Designing a minibinder against a nucleotidyltransferase domain

The target is a nucleotidyltransferase domain-containing protein from Actinomycetota. Its binding site combines a largely nonpolar helix face with neighboring strands and loops that carry charged side chains.

Target sequence: MGSLPVTELRDLLTAHRAAVLDLLARRGAVNPRVFGSVARGDADTASDIDLLIELPGVRPGAELMAVLALAHELSELLGVKVDVVTNRLLRGGLSRAVQDDATPL

Starting binder, a helical minibinder of 86 residues: SLTKKELNKKVEEALKKVSKEGDDPEAVMKVMEKYGEEIPDRVDQILFLIKFLRIVLERLKKKGKSTAEKYVSLGIKLLEKILKLQ

A model of the two together, with the target as the first chain:
């Protein structure tokens, strides 16, 4: 009875941090940051985890597939929806909102 | 940029591959990588993937594979989100 249940999505990420970082590293993803409701601290268990990454070694033609593969793998690992984006996929106002919210993983 | 006919041909080829390889999420992802990476235009690539995955989703629904349906549906939602950013 000495442990608390994982009740927030931030705690879920912390509990699985090593596995998350391993999945990211296998696809060459770097500088992972959480944004959106989890970063702001107003997420509940129904919220998505929004993740910003960089894919410096990935060809532009392969970037979208890498993002989709990571989103799938992370969603499966964590049992919740994980959205993944890169700076190249962000535009205008959404990019500013991400920058304002983003917190390193 | 791809014409509608060229896009449909690529989708048909990808669906043939899924029929041979199976429709679990990892197999679907490998097919997406094989056929999607060769599409140079980002909007065309997104449209190919959405059209392809919608047909995969319908097949999974008919088979009652609810876990696989969930992940394919989430992939479509992410692609639609990214398309709006273009």
């Amino acid at each position: 009875m000495g442990s608390l249940p994982v009740t927030e999505l931030r705690d879920l990420l912390t509990a699985h941090r090593a596995a998350v970082l391993d999945l990211l590293a296998r696809r060459g993803a770097v500088n992972p940051r959480v944004f959106g409701s989890v970063a702001r601290g107003d997420a509940d268990t129904a919220s998505d985890i929004d993740l910003l990454i960089e894919l410096p070694g990935v060809r532009p033609g392969a970037e979208l597939m890498a993002v989709l593969a990571l989103a799938h793998e992370l969603s499966e690992l964590l049992g919740v929806k994980v959205d993944v984006v890169t700076n190249r996929l962000l535009r205008g106002g959404l990019s500013r909102a991400v920058q304002d919210d983003a917190t390193p993983l | 940029s791809l014409t509608k006919k060229e896009l449909n041909k690529k989708v048909e080829e990808a669906l043939k591959k899924v029929s041979k390889e199976g429709d679990d999420p990892e197999a679907v992802m490998k097919v997406m990588e094989k056929y999607g990476e060769e599409i140079p235009d980002r909007v065309d690539q997104i449209l190919f993937l959405i059209k392809f995955l919608r047909i995969v989703l319908e097949r999974l629904k008919k088979k009652g594979k609810s876990t696989a349906e969930k992940y394919v549906s989430l992939g479509i939602k992410l692609l639609e989100k990214i398309l709006k950013l273009q």

On the target, the helix presents Leu64, Met65, Leu68, Ala69 and His72, with Arg59 and Glu63 near its start. Asp50 and Asp83 lie on strands, and Leu89, Leu90 and Arg91 form a further patch. All structures and binding effects described here come from a prediction model, not from laboratory measurement.

Each candidate carries one mutation in the binder and is compared with the working design, the best found up to that point.

1. Glu37Tyr, in binder helix 2, gives a predicted loss. The glutamate forms a salt bridge with target Arg59 and rests against Ala62 and Met65, whereas tyrosine touches only Gly61. A neutral ring cannot replace the charge pair, which probably explains the loss.

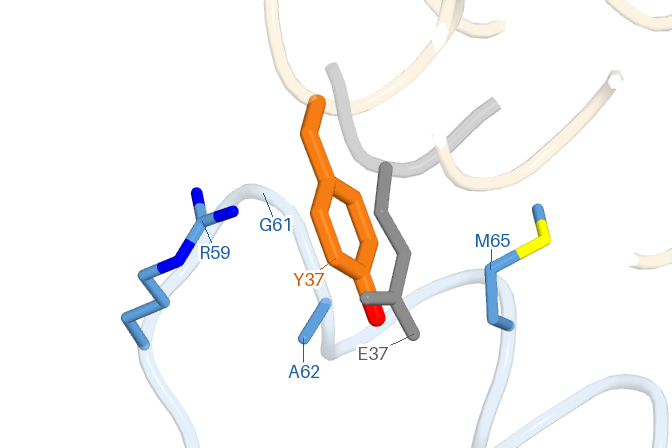
Glu37Tyr beside target Arg59, Gly61, Ala62 and Met65, with the old side chain in gray, the new one in orange and target residues in blue. Each close-up shows one of several predicted models, with close polar atoms joined by dashes; some don't hold up in repeat predictions, and the text doesn't count them.

2. With Gln45Tyr, in helix 3, the candidate is less likely to bind, by the model. Glutamine hydrogen-bonds to the backbone of target Gly61 and lies against Leu64 and Met65. Tyrosine keeps only the Leu64 contact, and nearby packing rearranges. The spot seems to suit a slender side chain whose polar tip can reach the backbone.

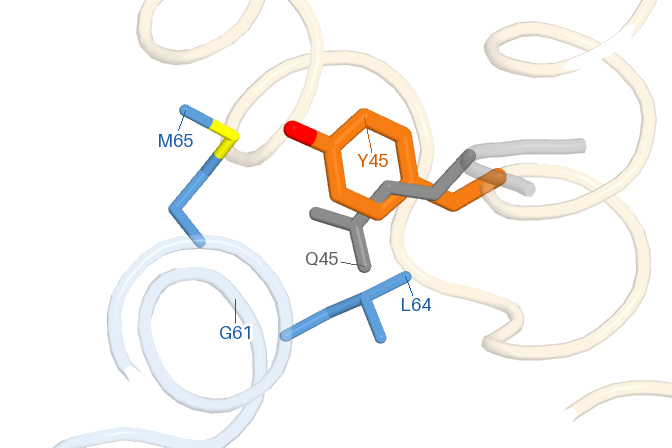
Gln45Tyr with target Gly61, Leu64 and Met65.

3. Gly75Gln, in helix 4, brings a predicted gain. Glycine has no side chain and hardly reaches target Leu68, while glutamine packs against it. Filling this space probably helps, and glutamine also favors a helix more than glycine does. This candidate becomes the working design.

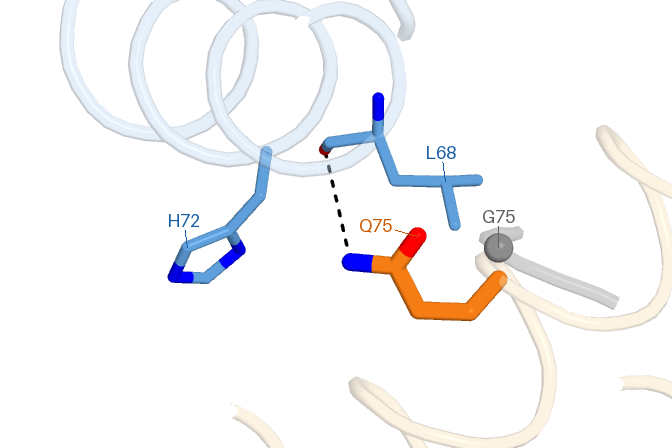
Gly75Gln with target Leu68 and His72.

4. For Glu37Leu, in helix 2, the predicted loss is large. The glutamate pairs with target Arg59 and contacts Gly61, Ala62 and Met65. With leucine, the model cannot place the binder reliably, so no new contacts can be described. As with tyrosine, the missing negative charge is a likely cause.

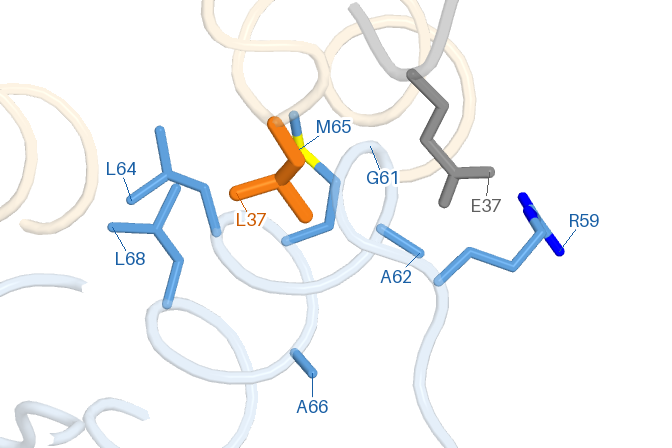
Glu37Leu laid onto the earlier design's pose, near target Arg59, Gly61, Ala62 and Met65.

5. Leu79Lys, in helix 4, makes the candidate much less likely to bind, by the model. Leucine sits against target Leu64 and Leu68. The mutant docks differently, with lysine hydrogen-bonding to the backbone of target Arg91 and touching Leu94. Burying a charge among leucines is costly, which plausibly drives the binder from its original position.

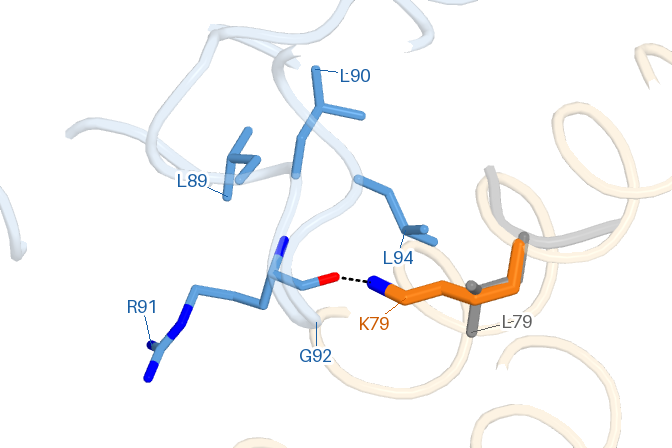
Leu79Lys with the old binder laid onto the new pose, near target Leu89, Leu90, Arg91 and Leu94.

6. Lys81Glu, also in helix 4, leaves predicted binding about the same. Lysine forms salt bridges with target Asp50 and Asp83, while glutamate finds no stable partner. Elsewhere, binder Arg42 and Leu85 gain hydrogen bonds to target Pro60 and Arg91. These may compensate, or the salt bridges may contribute little. The working design keeps lysine.

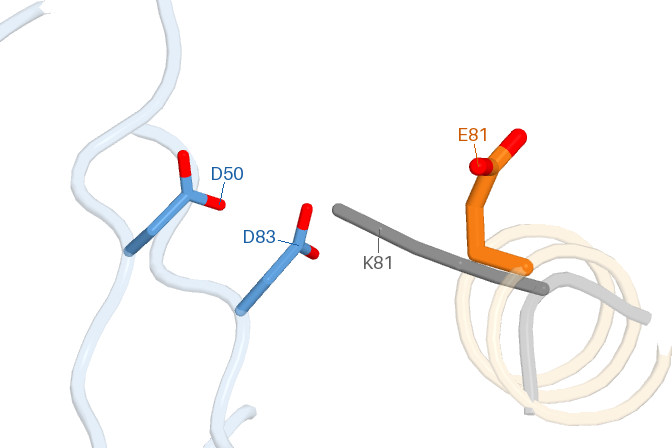
Lys81Glu with target Asp50 and Asp83.

7. Ile46Phe, in helix 3, produces a large predicted loss. Isoleucine only grazes target Leu64, and phenylalanine packs against it. Binder Met29 also gains a contact with target His72, and binder Glu33 a salt bridge with target Arg27. These added contacts do not explain the result, though the ring might crowd the binder's own helices.

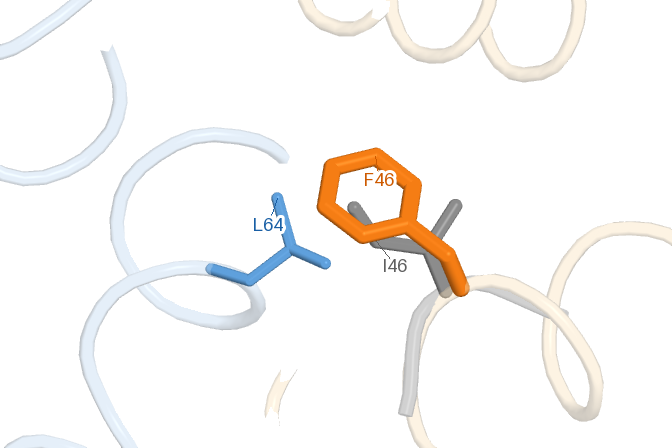
Ile46Phe with target Leu64.

8. Gln75Met, in helix 4, makes little predicted difference. Both side chains lie against target Leu68. Binder Arg42 gains a hydrogen bond to the backbone of target Pro60, while binder Leu85 loses touch with target Leu94. A long, flexible side chain appears sufficient at position 75, with or without a polar tip. Glutamine stays.

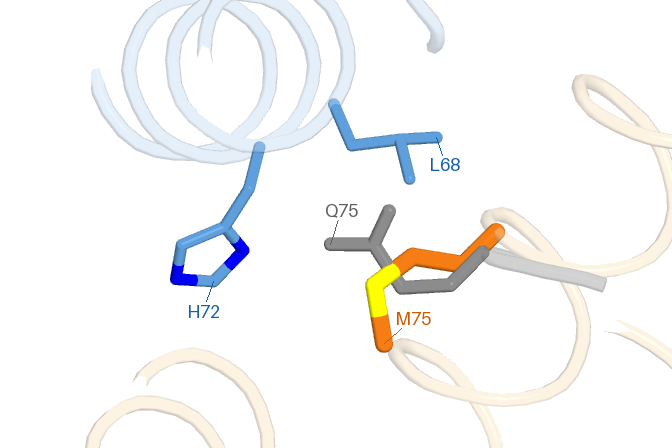
Gln75Met with target Leu68 and His72.

9. With Glu37Asp, in helix 2, the candidate is about as likely to bind, by the model. The shorter aspartate gives up packing on target Ala62 and Met65 but keeps the Arg59 salt bridge. It also hydrogen-bonds to the backbone of target Gly61, a bond that binder Gln45 loses. Alongside the tyrosine and leucine results, this suggests that charge matters more here than length. Glutamate is retained.

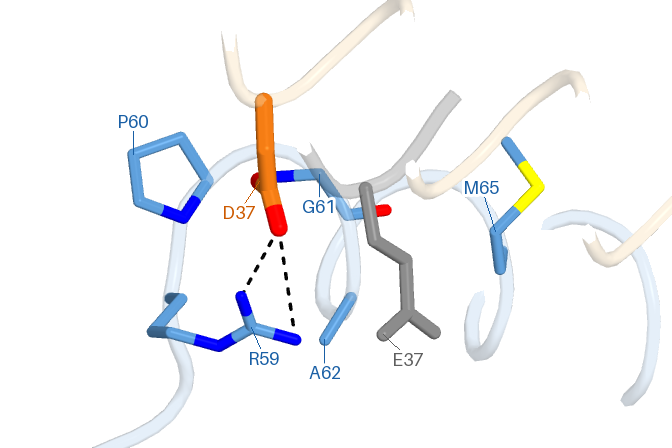
Glu37Asp with target Arg59, Gly61, Ala62 and Met65.

10. Predicted binding holds roughly level with Leu85Gln, near the end of helix 4. Glutamine touches target Leu90 and Leu94 just as leucine does, so a neutral polar side chain of similar size seems acceptable on this patch. The working design is unchanged.

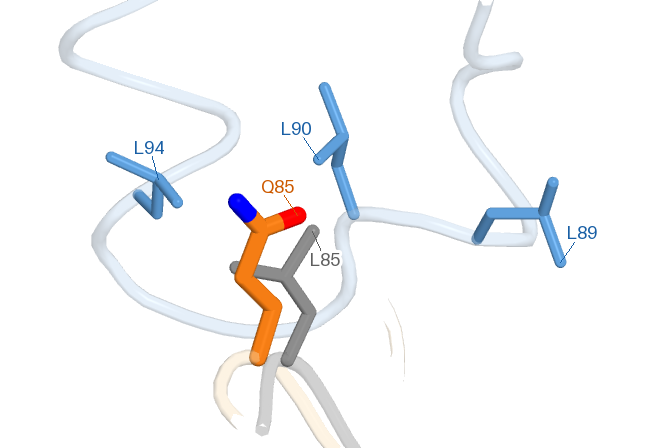
Leu85Gln with target Leu89, Leu90 and Leu94.

11. Glu33Pro, in helix 2, leads to a predicted loss. Both residues contact target Met65, but binder Met29, one turn away, no longer reaches target Ala69. Proline lacks the backbone NH needed for helical hydrogen bonding, so it may distort this helix.

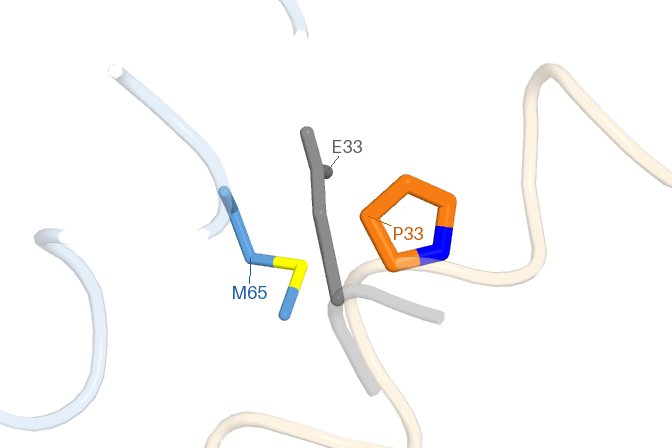
Glu33Pro with target Met65.

12. Gln75Val, in helix 4, leaves the candidate less likely to bind, by the model. Valine still contacts target Leu68, and new contacts appear elsewhere, including a salt bridge from binder Asp41 to target Arg91. The contacts therefore do not account for the loss. Valine is short and branches close to the backbone, so it may suit this helical position less well than glutamine or methionine.

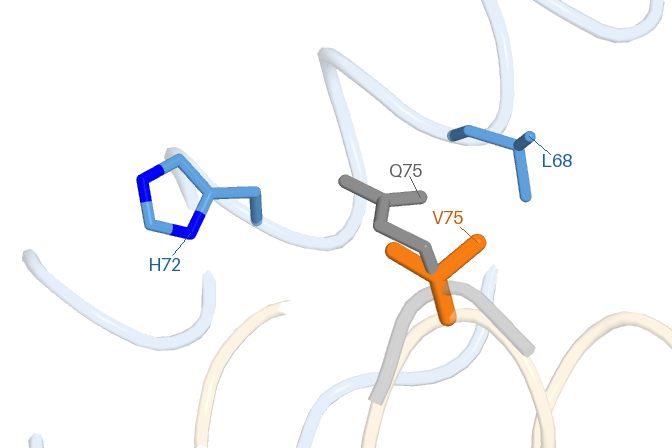
Gln75Val with target Leu68 and His72.

13. Tyr71Phe, in helix 4, yields a predicted gain. Either ring packs against target His72, and the only other contact change is that binder Leu85 lets go of target Leu94. Neither observation explains the gain, though removing the hydroxyl may avoid partly burying a polar group. The working design now carries both Gly75Gln and Tyr71Phe.

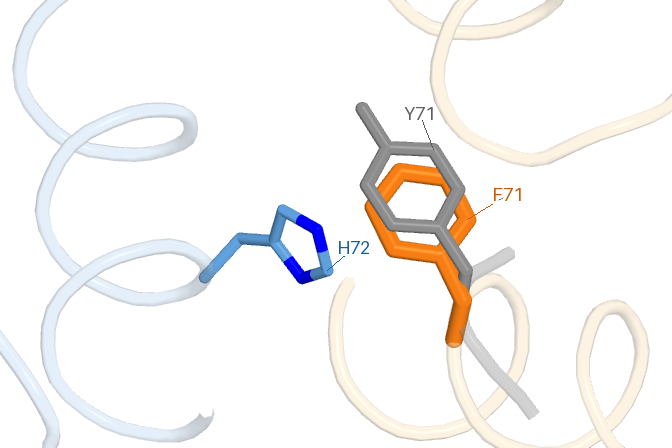
Tyr71Phe with target His72.

14. A predicted loss follows Leu85Arg, in helix 4. Leucine touches target Leu90, and arginine reaches both Leu90 and Leu94, but binder Gln75 loses its contact with target Leu68. Since neutral glutamine is tolerated at position 85, the trouble may be arginine's length or its positive charge near target Arg91.

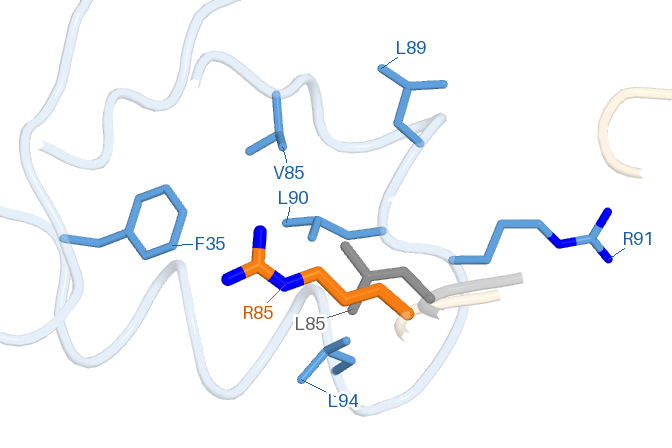
Leu85Arg with target Leu89, Leu90, Arg91 and Leu94.

15. Met29Val, in helix 2, has no clear predicted effect. Methionine rests on target Ala69, whereas the shorter valine makes no lasting contact with the target. That packing apparently contributes little. Methionine remains in the working design.

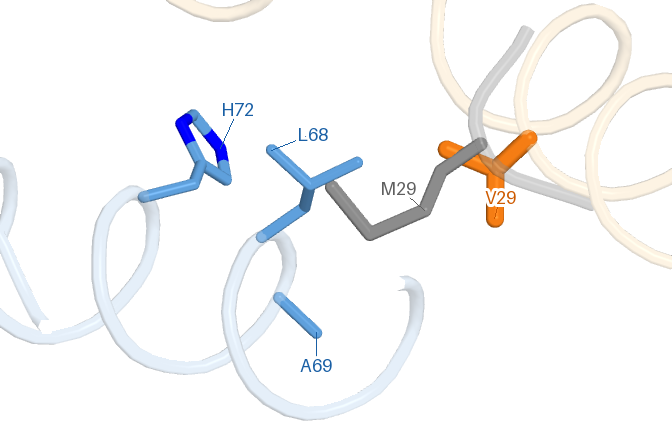
Met29Val with target Leu68, Ala69 and His72.

16. Gln86Glu, at the binder's C-terminal tip, makes the candidate less likely to bind, by the model. Glutamine hydrogen-bonds to the backbone of target Leu89, and its own backbone bonds to target Arg91. Glutamate trades both for a salt bridge with Arg91. Its side chain cannot donate a hydrogen bond as the amide can, and the new charge pair seems not to repay the cost.

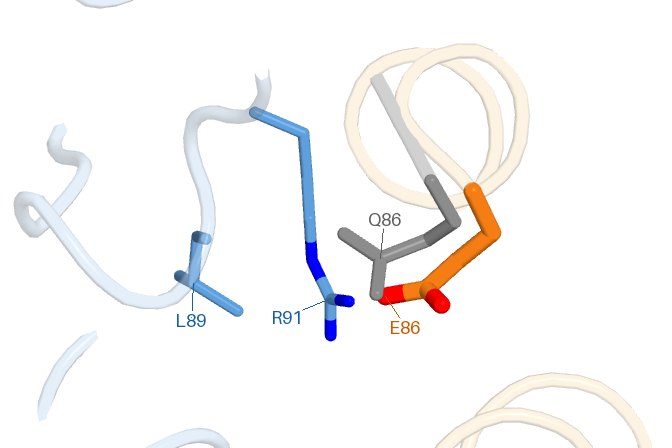
Gln86Glu with target Leu89 and Arg91.

17. Met29Leu, in helix 2, leaves predicted binding essentially unchanged. Leucine keeps methionine's contact with target Ala69 and adds His72, while binder Met32 gains a contact with target Leu68. Together with valine, this suggests that position 29 tolerates several nonpolar shapes. The mutation is not carried forward.

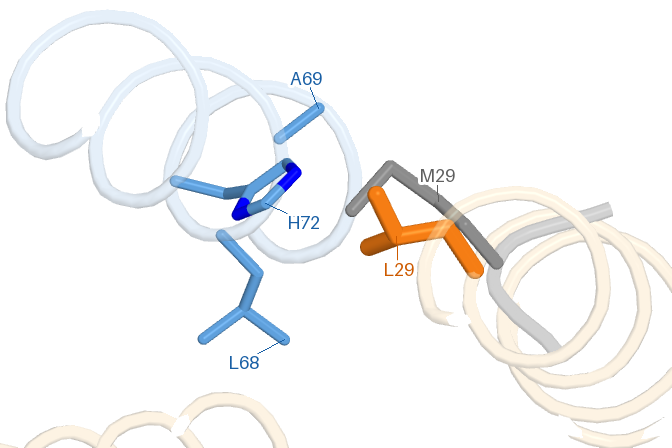
Met29Leu with target Leu68, Ala69 and His72.

The best design overall is candidate 13, which combines Gly75Gln + Tyr71Phe. Its modelled interface is confident, and it is much more likely to bind than the starting design, by the model.

Final binder: SLTKKELNKKVEEALKKVSKEGDDPEAVMKVMEKYGEEIPDRVDQILFLIKFLRIVLERLKKKGKSTAEKFVSLQIKLLEKILKLQ

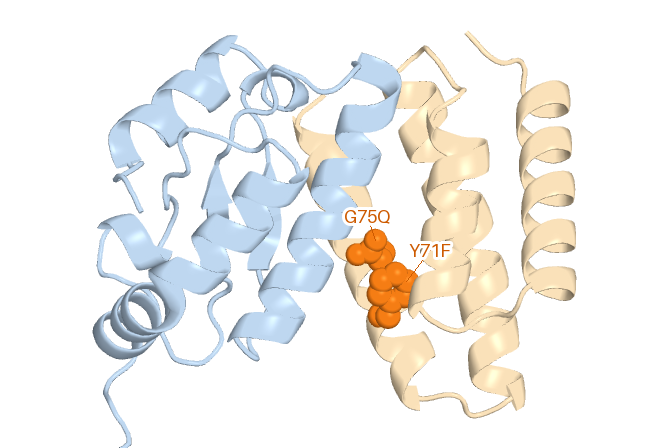
The whole final complex, with the target in pale blue, the binder in pale orange and the side chains that differ from the start as orange spheres.

The predictions favor a binder that covers the target's nonpolar helix face. Binder Leu79 lies against target Leu64 and Leu68, flanked by Leu49 and Leu78, which were not varied. Position 75 does best with a long, flexible side chain, glutamine or methionine, against target Leu68. At position 71, phenylalanine is preferred to tyrosine against target His72.

Around this core, the predictions favor an acid at binder position 37 for target Arg59, and glutamines at 45 and 86 for the backbones of target Gly61 and Leu89. Binder positions 29 and 81 appear more forgiving, and 85 accepts leucine or glutamine.

By the model, the binder should avoid lysine at 79, neutral replacements at 37, aromatic rings at 45 or 46, proline at 33, glycine or valine at 75, arginine at 85 and glutamate at 86. Extra contacts alone do not ensure a predicted gain against this target.